Biochemist: The target is a bacterial DUF2493 domain-containing protein: MLINLRSQMKIIVCGSQNYQNQSLLTNALREYTRRHKVSTIVIGTEPGAETMTAEWAMQNGVRLSIIPTDRKVPREHAVIERNKRLIATHHDAKAVLHFVGSEGSEDLCLRALGSNMVVDDVVGAVR

The starting nanobody, numbered sequentially along its chain, is: EVQLVESGGGLVQPGGSLTLSCAASGFIVSRFVNAWYRQAPGKKRELVAGISPDGRTWYMDSVKGRFTISRDNAKNSVYLQMNSLRAEDTAVYYCATLIRRLVTGTTYKLYLLWGQGTLVTVSS

Co-folded model of the target and the binder:
């Protein structure tokens, strides 16, 4: 049986380490994956939106690719260096879902937009 | 109605300096994230520098310490000061502003408003 791989896509999820609205994130991920066949979600290791996404992906059988910061890179540059690596490694990603951001997640969105990815900013009741 | 217009590009010798300007019209530029990108021949467009509404800045590693992004609110303009220029800085430089459009309910799509670009050539 042949699998049509064209309908499966890789997406990036990013957002604030202080993101707390799990129901909005869960609903957004569920709704997105109903409209698109998502094969892989790419995240970092930040608490908040990225950790919630990891939990959701595991519960829903979606593959994760995790791109952490490099501990050898000085702290003030670590997130920017990681964002460069993430975009370079996953240049085939089609979209970013962004959950109310921080400086680091905004940098990632800018890099994705510069690489012709679609970026959706998911907003709602955010504390 | 809304526009970004770059100026200040040109031919410069290695080690030289240039200031790029990006004049915004139709909106208040300081209320948005602004960025400079560049595209060298045969290469992908890459982020060079960004500035947030609260004034925080960030840069790609290869330009850190040589380039400075800034804003002048009175002129509604974004600048890129480029010092110690090298041949590898040769590119078309683009000003961009990050904007949001509501699509449905609680979701926005993010877009870049682009300028036309200005060519910087670093050559001896």
């Amino acid at each position: 049986m042949l699998i049509n791989l064209r309908s499966q896509m890789k997406i990036i999820v990013c957002g604030s380490q202080n993101y707390q609205n799990q129901s909005l994130l869960t609903n957004a991920l569920r709704e997105y994956t109903r409209r698109h066949k998502v094969s892989t979600i790419v995240i970092g290791t930040e608490p908040g939106a990225e950790t919630m996404t990891a939990e959701w992906a595991m519960q829903n059988g979606v593959r994760l690719s995790i791109i952490p910061t490099d501990r050898k890179v000085p702290r003030e540059h670590a997130v920017i260096e990681r964002n460069k690596r993430l975009i370079a490694t996953h240049h085939d990603a089609k979209a970013v879902l962004h959950f109310v951001g921080s400086e680091g997640s905004e940098d990632l969105c800018l890099r994705a937009l510069g690489s012709n990815m679609v970026v959706d900013d998911v907003v709602g009741a955010v504390r | 109605e809304v526009q970004l217009v770059e100026s200040g590009g040109g031919l410069v010798q290695p080690g030289g300096s240039l200031t790029l300007s990006c004049a915004a019209s139709g909106f208040i530029v300081s209320r948005f994230v602004n960025a400079w990108y560049r595209q060298a021949p045969g290469k992908k467009r890459e982020l060079v520098a960004g500035i947030s509404p609260d004034g925080r800045t960030w840069y790609m590693d290869s330009v850190k310490g040589r380039f400075t992004i800034s804003r002048d609110n009175a002129k509604n303009s974004v600048y890129l000061q480029m010092n110690s220029l090298r041949a590898e800085d040769t590119a078309v430089y683009y000003c961009a502003t990050l904007i949001r459009r509501l699509v449905t309910g609680t979701t926005y799509k993010l877009y870049l408003l682009w300028g036309q670009g200005t060519l910087v050539t670093v050559s001896s």

How does it sit?

Structural biologist: Every structure and binding effect here is computed, not measured. CDR3 pairs backbone to backbone with target Val119, Asp121 and Val123. Binder Val33, Tyr37, Leu47 and Trp58 gather around the target's helical Leu110, while binder Arg56 meets target Glu103.

Biochemist: Does V33Y+W58L make it stickier?

Structural biologist: Both old residues touch target Leu110; Trp58 also meets target Glu103 and hydrogen-bonds to Asp107. Yes, it is predicted stickier and becomes the parent sequence. Tyr33 keeps its predecessor's contact, Leu58 only grazes the target, and binder Arg56 gains a salt bridge to Glu103. Either change could be responsible.

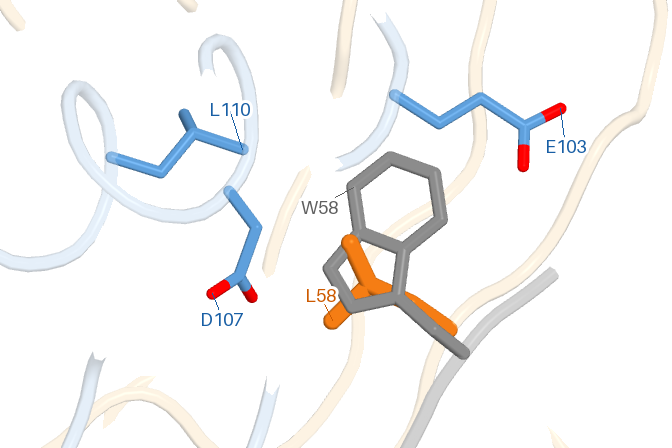
W58L, old side chain gray and new orange, with target Glu103, Asp107 and Leu110 in blue. Throughout, dashed lines are the polar contacts of just the one model drawn; the discussion ignores those that don't recur across predictions.

Biochemist: Is G105P a gain-of-binding mutant?

Structural biologist: CDR3's Gly105 has no steady contact. Yes, a gain is predicted, and it carries forward. Pro105 makes a backbone hydrogen bond with target Val126, which binder Leu102 and Tyr108 now touch. Proline probably steadies the loop.

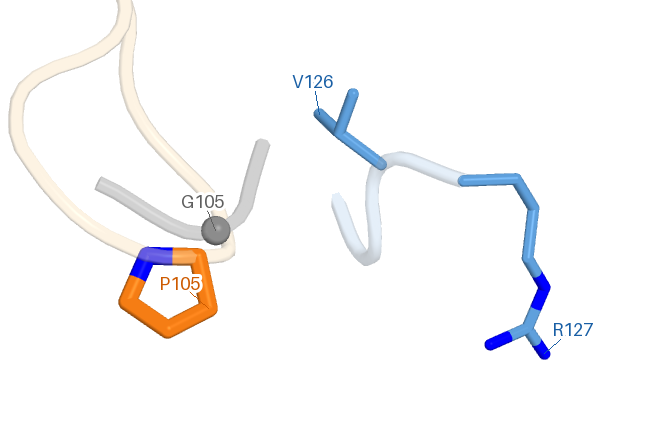
G105P beside target Val126 and Arg127.

Biochemist: Does L58N+T107R push affinity up or down?

Structural biologist: Leu58 rests on target Asp107, Thr107 on target Asp120. Sharply down, in the model. Asn58 hardly reaches Asp107, and Arg107 approaches target Arg35, suggesting charge repulsion, though neither change is isolated.

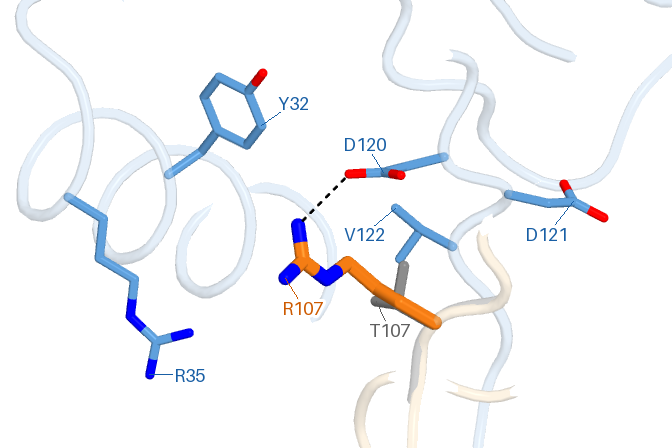
T107R with target Arg35 and Asp120.

Biochemist: Is R56N+T107A+Y108W+L110G stickier?

Structural biologist: Arg56 bridges to target Glu103 and Glu106; the others line target Val119 through Asp121. No, predicted far less sticky. No reliable pose emerges, though losing a charge and a hydrophobic side chain plausibly hurts.

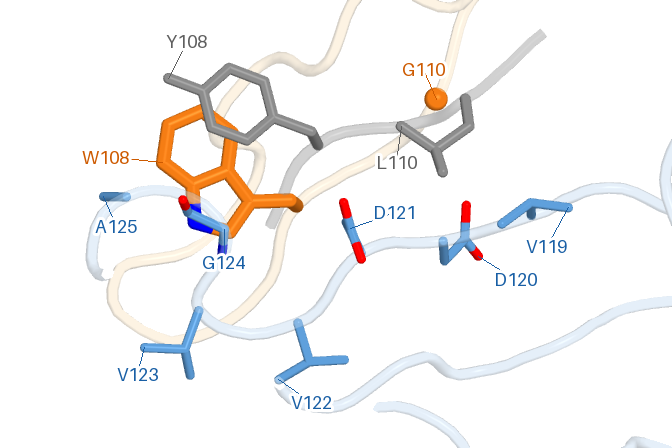
Y108W and L110G along target Val119 through Ala125.

Biochemist: Does L102P gain binding?

Structural biologist: CDR3's Leu102 leans on target Val126. Yes, it is computed to gain, and joins the parent sequence. Pro102 keeps that contact, and binder Tyr108 adds a hydrogen bond to target Arg127's backbone, perhaps because the loop stiffens.

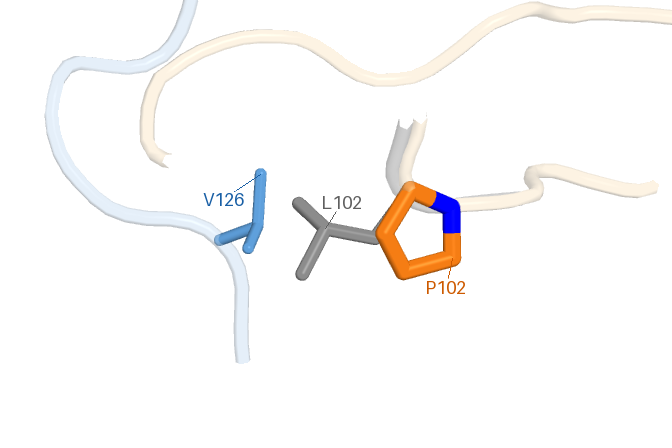
L102P beside target Val126.

Biochemist: Which way does D54R move affinity?

Structural biologist: CDR2's Asp54 lacks a stable contact. Far down, by prediction. Arg54 finds no partner either. Binder Tyr108 loses its bond to target Arg127, but local contacts don't explain the drop.

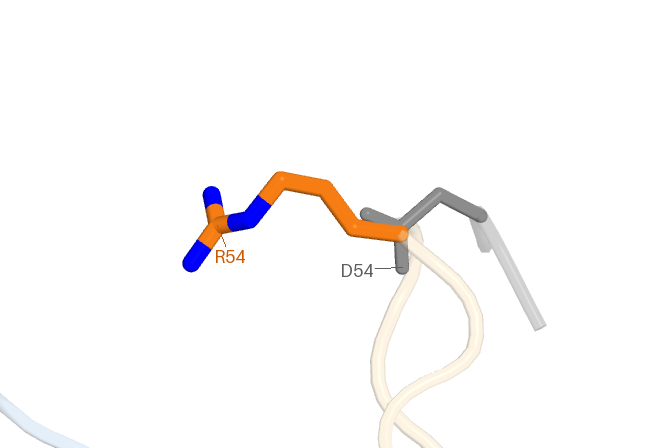
D54R, with no target residue close enough to draw.

Biochemist: Does R56L+Y111W make it stickier?

Structural biologist: Arg56 touches target Glu103 and pairs with Glu106; Tyr111 grazes target Leu113. No, it is modelled as less sticky. Trp111 still just grazes, and Leu56 only brushes Glu103. The missing salt bridge is the likelier cause.

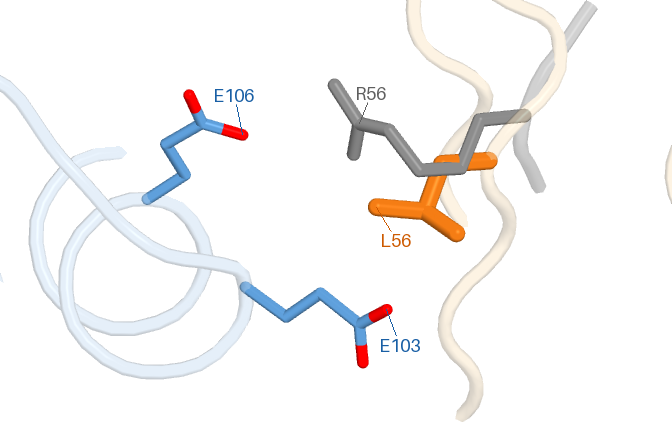
R56L with target Glu103 and Glu106.

Biochemist: Should T104S count as a gain?

Structural biologist: Thr104 skims target Val126. No, predicted binding is neutral, so threonine stays. Ser104 skims it too, and binder Thr107 picks up target Val122. The lost methyl seems unimportant.

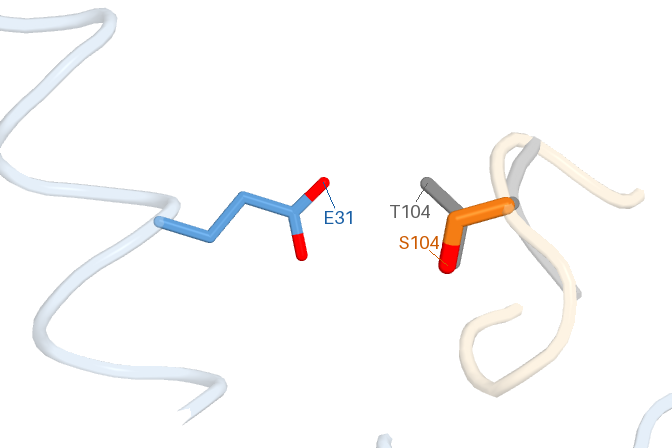
T104S near target Glu31.

Biochemist: Up or down for L58V+K109R+L110Q+L112Y?

Structural biologist: Leu58 touches target Asp107, Lys109 brushes the target strand, and binder Leu110 and Leu112 share target Leu113. Computed affinity falls steeply. Arg109 pairs with target Asp120 and Gln110 hydrogen-bonds to target Asp121, but Val58 loses contact, and binder Tyr37 and Leu47 lose interactions with target Leu110. New polar bonds apparently cannot offset a loosened hold on the helix.

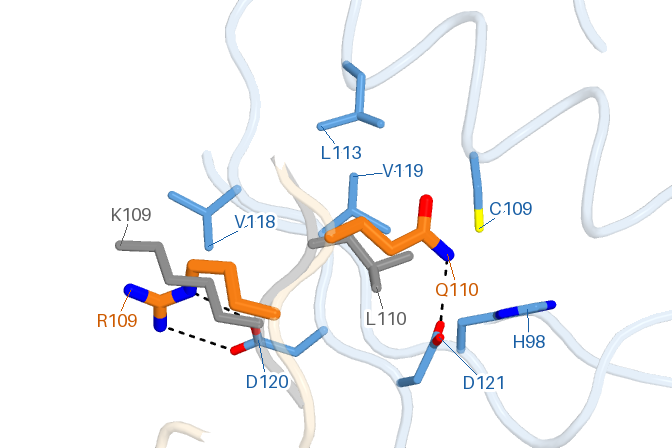
L110Q and K109R with target Leu113 and Val118 through Asp121.

Biochemist: Is the reversion Y33V stickier?

Structural biologist: CDR1's Tyr33 lies against target Leu110. No, predicted about equally sticky, so tyrosine stays. Valine makes the same contact, hinting that the earlier gain owed more to W58L.

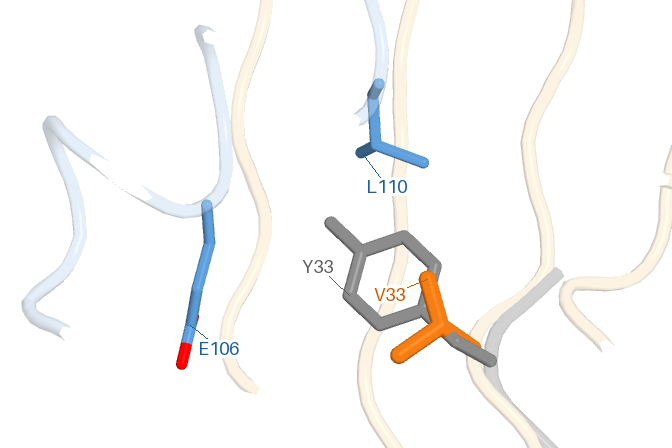
Y33V with target Glu106 and Leu110.

Biochemist: Does Y33K+T107H+Y108N+L110V gain binding?

Structural biologist: Tyr33 meets the target helix and the others its strand, with Tyr108 covering target Val123 and Val126. No, a large loss is predicted. Asn108 and Val110 keep their backbone pairing, but Asn108 leaves both target valines, and binder Pro102 and Pro105 release Val126. Losing the aromatic ring at 108 may contribute.

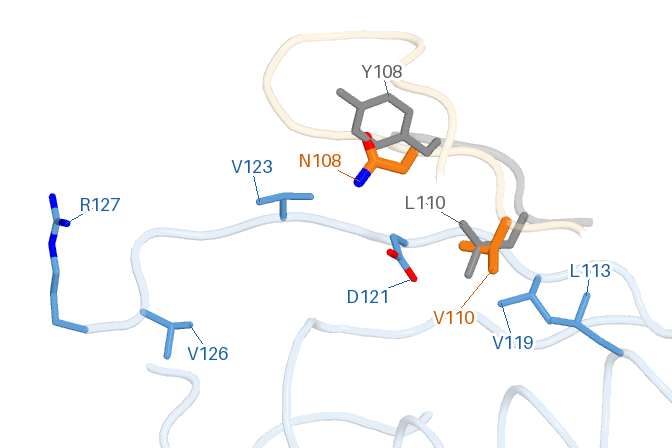
Y108N and L110V with target Val119, Asp121, Val123 and Val126.

Biochemist: Where does Y33T+R100K push affinity?

Structural biologist: Tyr33 contacts target Leu110, while Arg100 scarcely reaches target Asp121. Neither direction, the model suggests, so the parent sequence stands. Thr33 preserves the packing, and Lys100 gives up a seemingly dispensable contact.

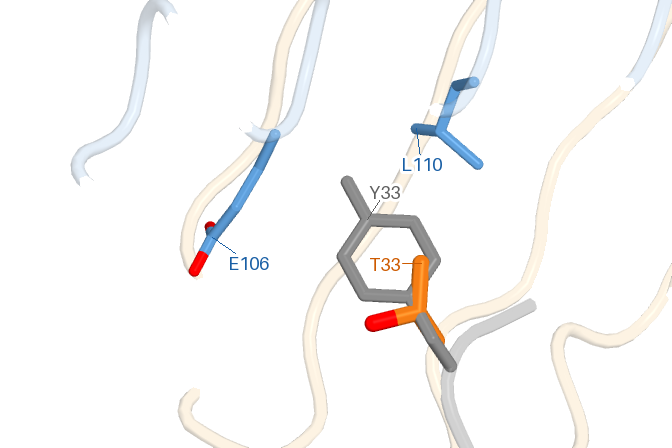
Y33T with target Glu106 and Leu110.

Biochemist: Is Y33A+R56G+T106Q+K109F stickier?

Structural biologist: Tyr33 and Arg56 hold the target helix, Thr106 bonds through its backbone to target Val123 and Gly124, and Lys109 brushes the strand. No, predicted much less sticky. The pose is uncertain; disturbing both patches together may be too much.

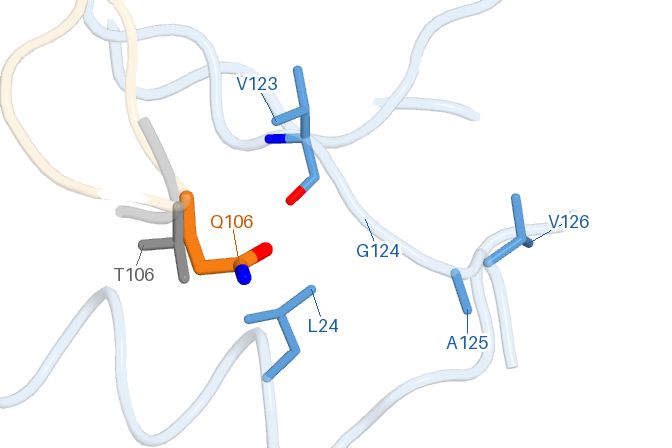
T106Q with target Leu24, Val123 and Gly124.

Biochemist: Is R56K+Y108V a gain-of-binding mutant?

Structural biologist: Arg56 pairs with target Glu106; Tyr108 reaches target Val123, Val126 and Arg127. No, modelled binding drops heavily. Lys56 forms a salt bridge with target Glu103 instead, while Val108 keeps its backbone bond but misses Val126 and Arg127. I suspect the shorter reach, without excluding the lysine.

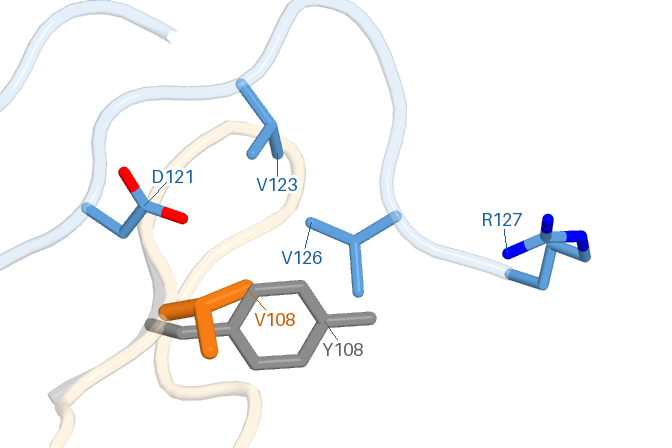
Y108V with target Asp121, Val123, Val126 and Arg127.

Biochemist: Does L58F+R100L+L110T+L112I raise or lower affinity?

Structural biologist: In order, the old residues touch target Asp107, Asp121 (lightly), Val119 and Leu113. Expected affinity is far lower. Without a trustworthy pose, poorer packing by the β-branched Thr110 and Ile112 is only a guess.

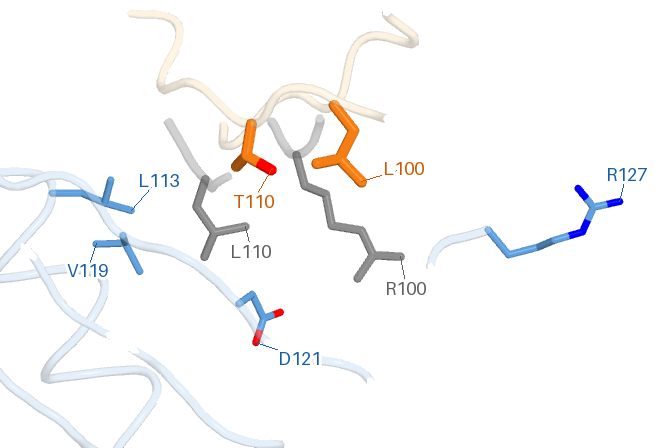
L110T and R100L laid onto the parent sequence's pose, with target Leu113, Val119 and Asp121.

Biochemist: Does T107I make it stickier?

Structural biologist: Thr107 sits against target Asp120. No, less sticky by prediction. Ile107 adds target Val122, but binder Pro102 and Pro105 lose target Val126, and Thr106 loses its bond to target Gly124. Extra bulk may displace the loop.

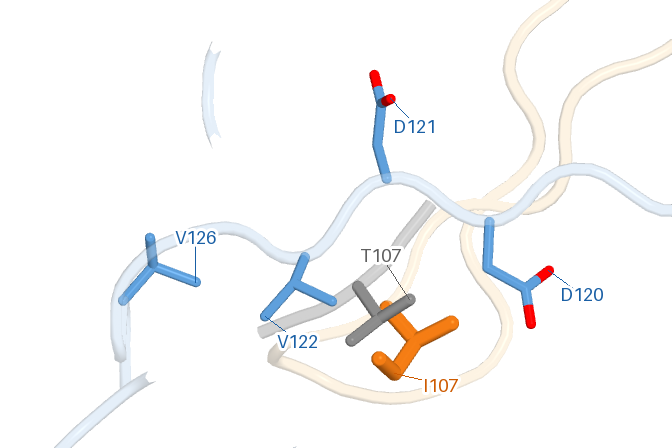
T107I with target Asp120, Val122 and Val126.

Biochemist: And does T107K gain binding?

Structural biologist: It replaces the same threonine on target Asp120. No, the computed loss is large. Lys107 touches target Asp120 and Val122 without a salt bridge, and both prolines again release Val126. Fit seems to matter more than opposite charge.

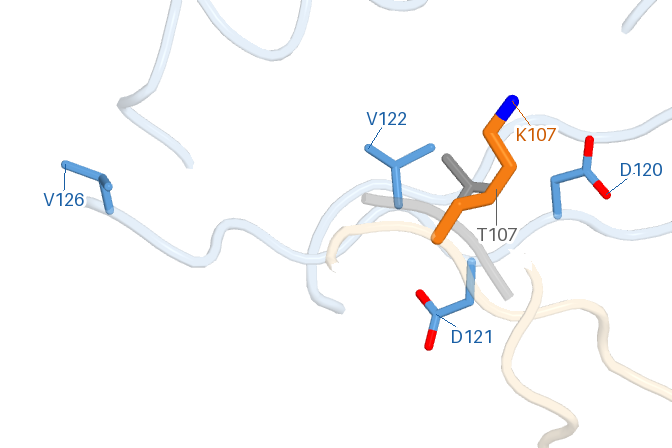
T107K with target Asp120, Val122 and Val126.

Biochemist: What's your opinion on P53K+D54R+L58N+I99R, up or down?

Structural biologist: Only Leu58 has a steady contact, with target Asp107. Up, in the prediction, making this the parent sequence. Lys53 forms a salt bridge with target Glu106, replacing binder Arg56 there, and Arg54 rests on target Glu103. Asn58 touches target Ile80 and hydrogen-bonds to target Arg111, while Arg99 has no steady partner. Binder Tyr33 also gains a hydrogen bond to Asp107.

Positive charge plausibly suits this acidic helix. Yet D54R fares badly alone, as does L58N alongside T107R, so context seems to matter and no single change earns the credit.

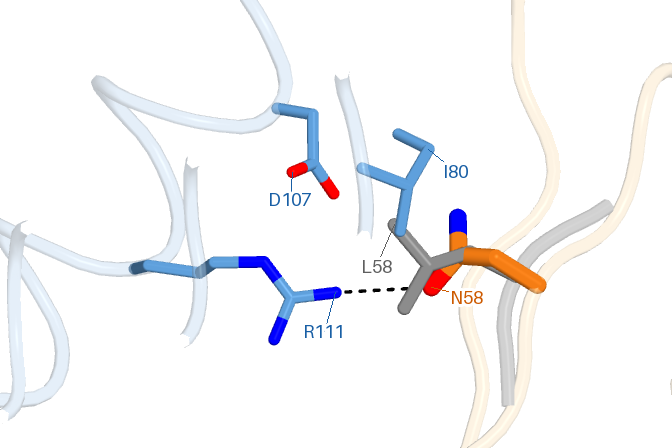
L58N, the old binder laid onto the new pose, with target Ile80, Asp107 and Arg111.

Biochemist: Which design is best overall?

Structural biologist: That mutant, predicted to bind far better than the start. It carries V33Y+P53K+D54R+W58N+I99R+L102P+G105P: EVQLVESGGGLVQPGGSLTLSCAASGFIVSRFYNAWYRQAPGKKRELVAGISKRGRTNYMDSVKGRFTISRDNAKNSVYLQMNSLRAEDTAVYYCATLRRRPVTPTTYKLYLLWGQGTLVTVSS

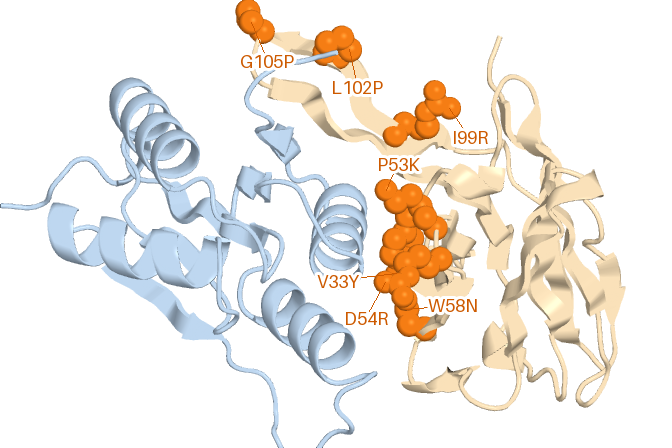
The final complex, target pale blue and binder pale orange, with side chains differing from the start as orange spheres.

Biochemist: So what does this target want from a binder?

Structural biologist: The predictions favor a CDR3 whose backbone pairs along the target from Val119 to Val126. On the binder, that means prolines at 102 and 105, a small threonine at 107 and, judging from combined changes, tyrosine at 108 and leucines at 110 and 112 to cover hydrophobic residues.

On the helix, they favor enclosing target Leu110 with binder Tyr37, Leu47 and position 33, where tyrosine, valine or threonine serves. Target Glu103 and Glu106 appear to want positive CDR2 partners, such as Arg56 and Lys53.

They disfavor bulky or positive residues at binder 107, Arg54 introduced alone, and combinations that shrink Tyr108, replace binder Leu110 or remove the charge at 56.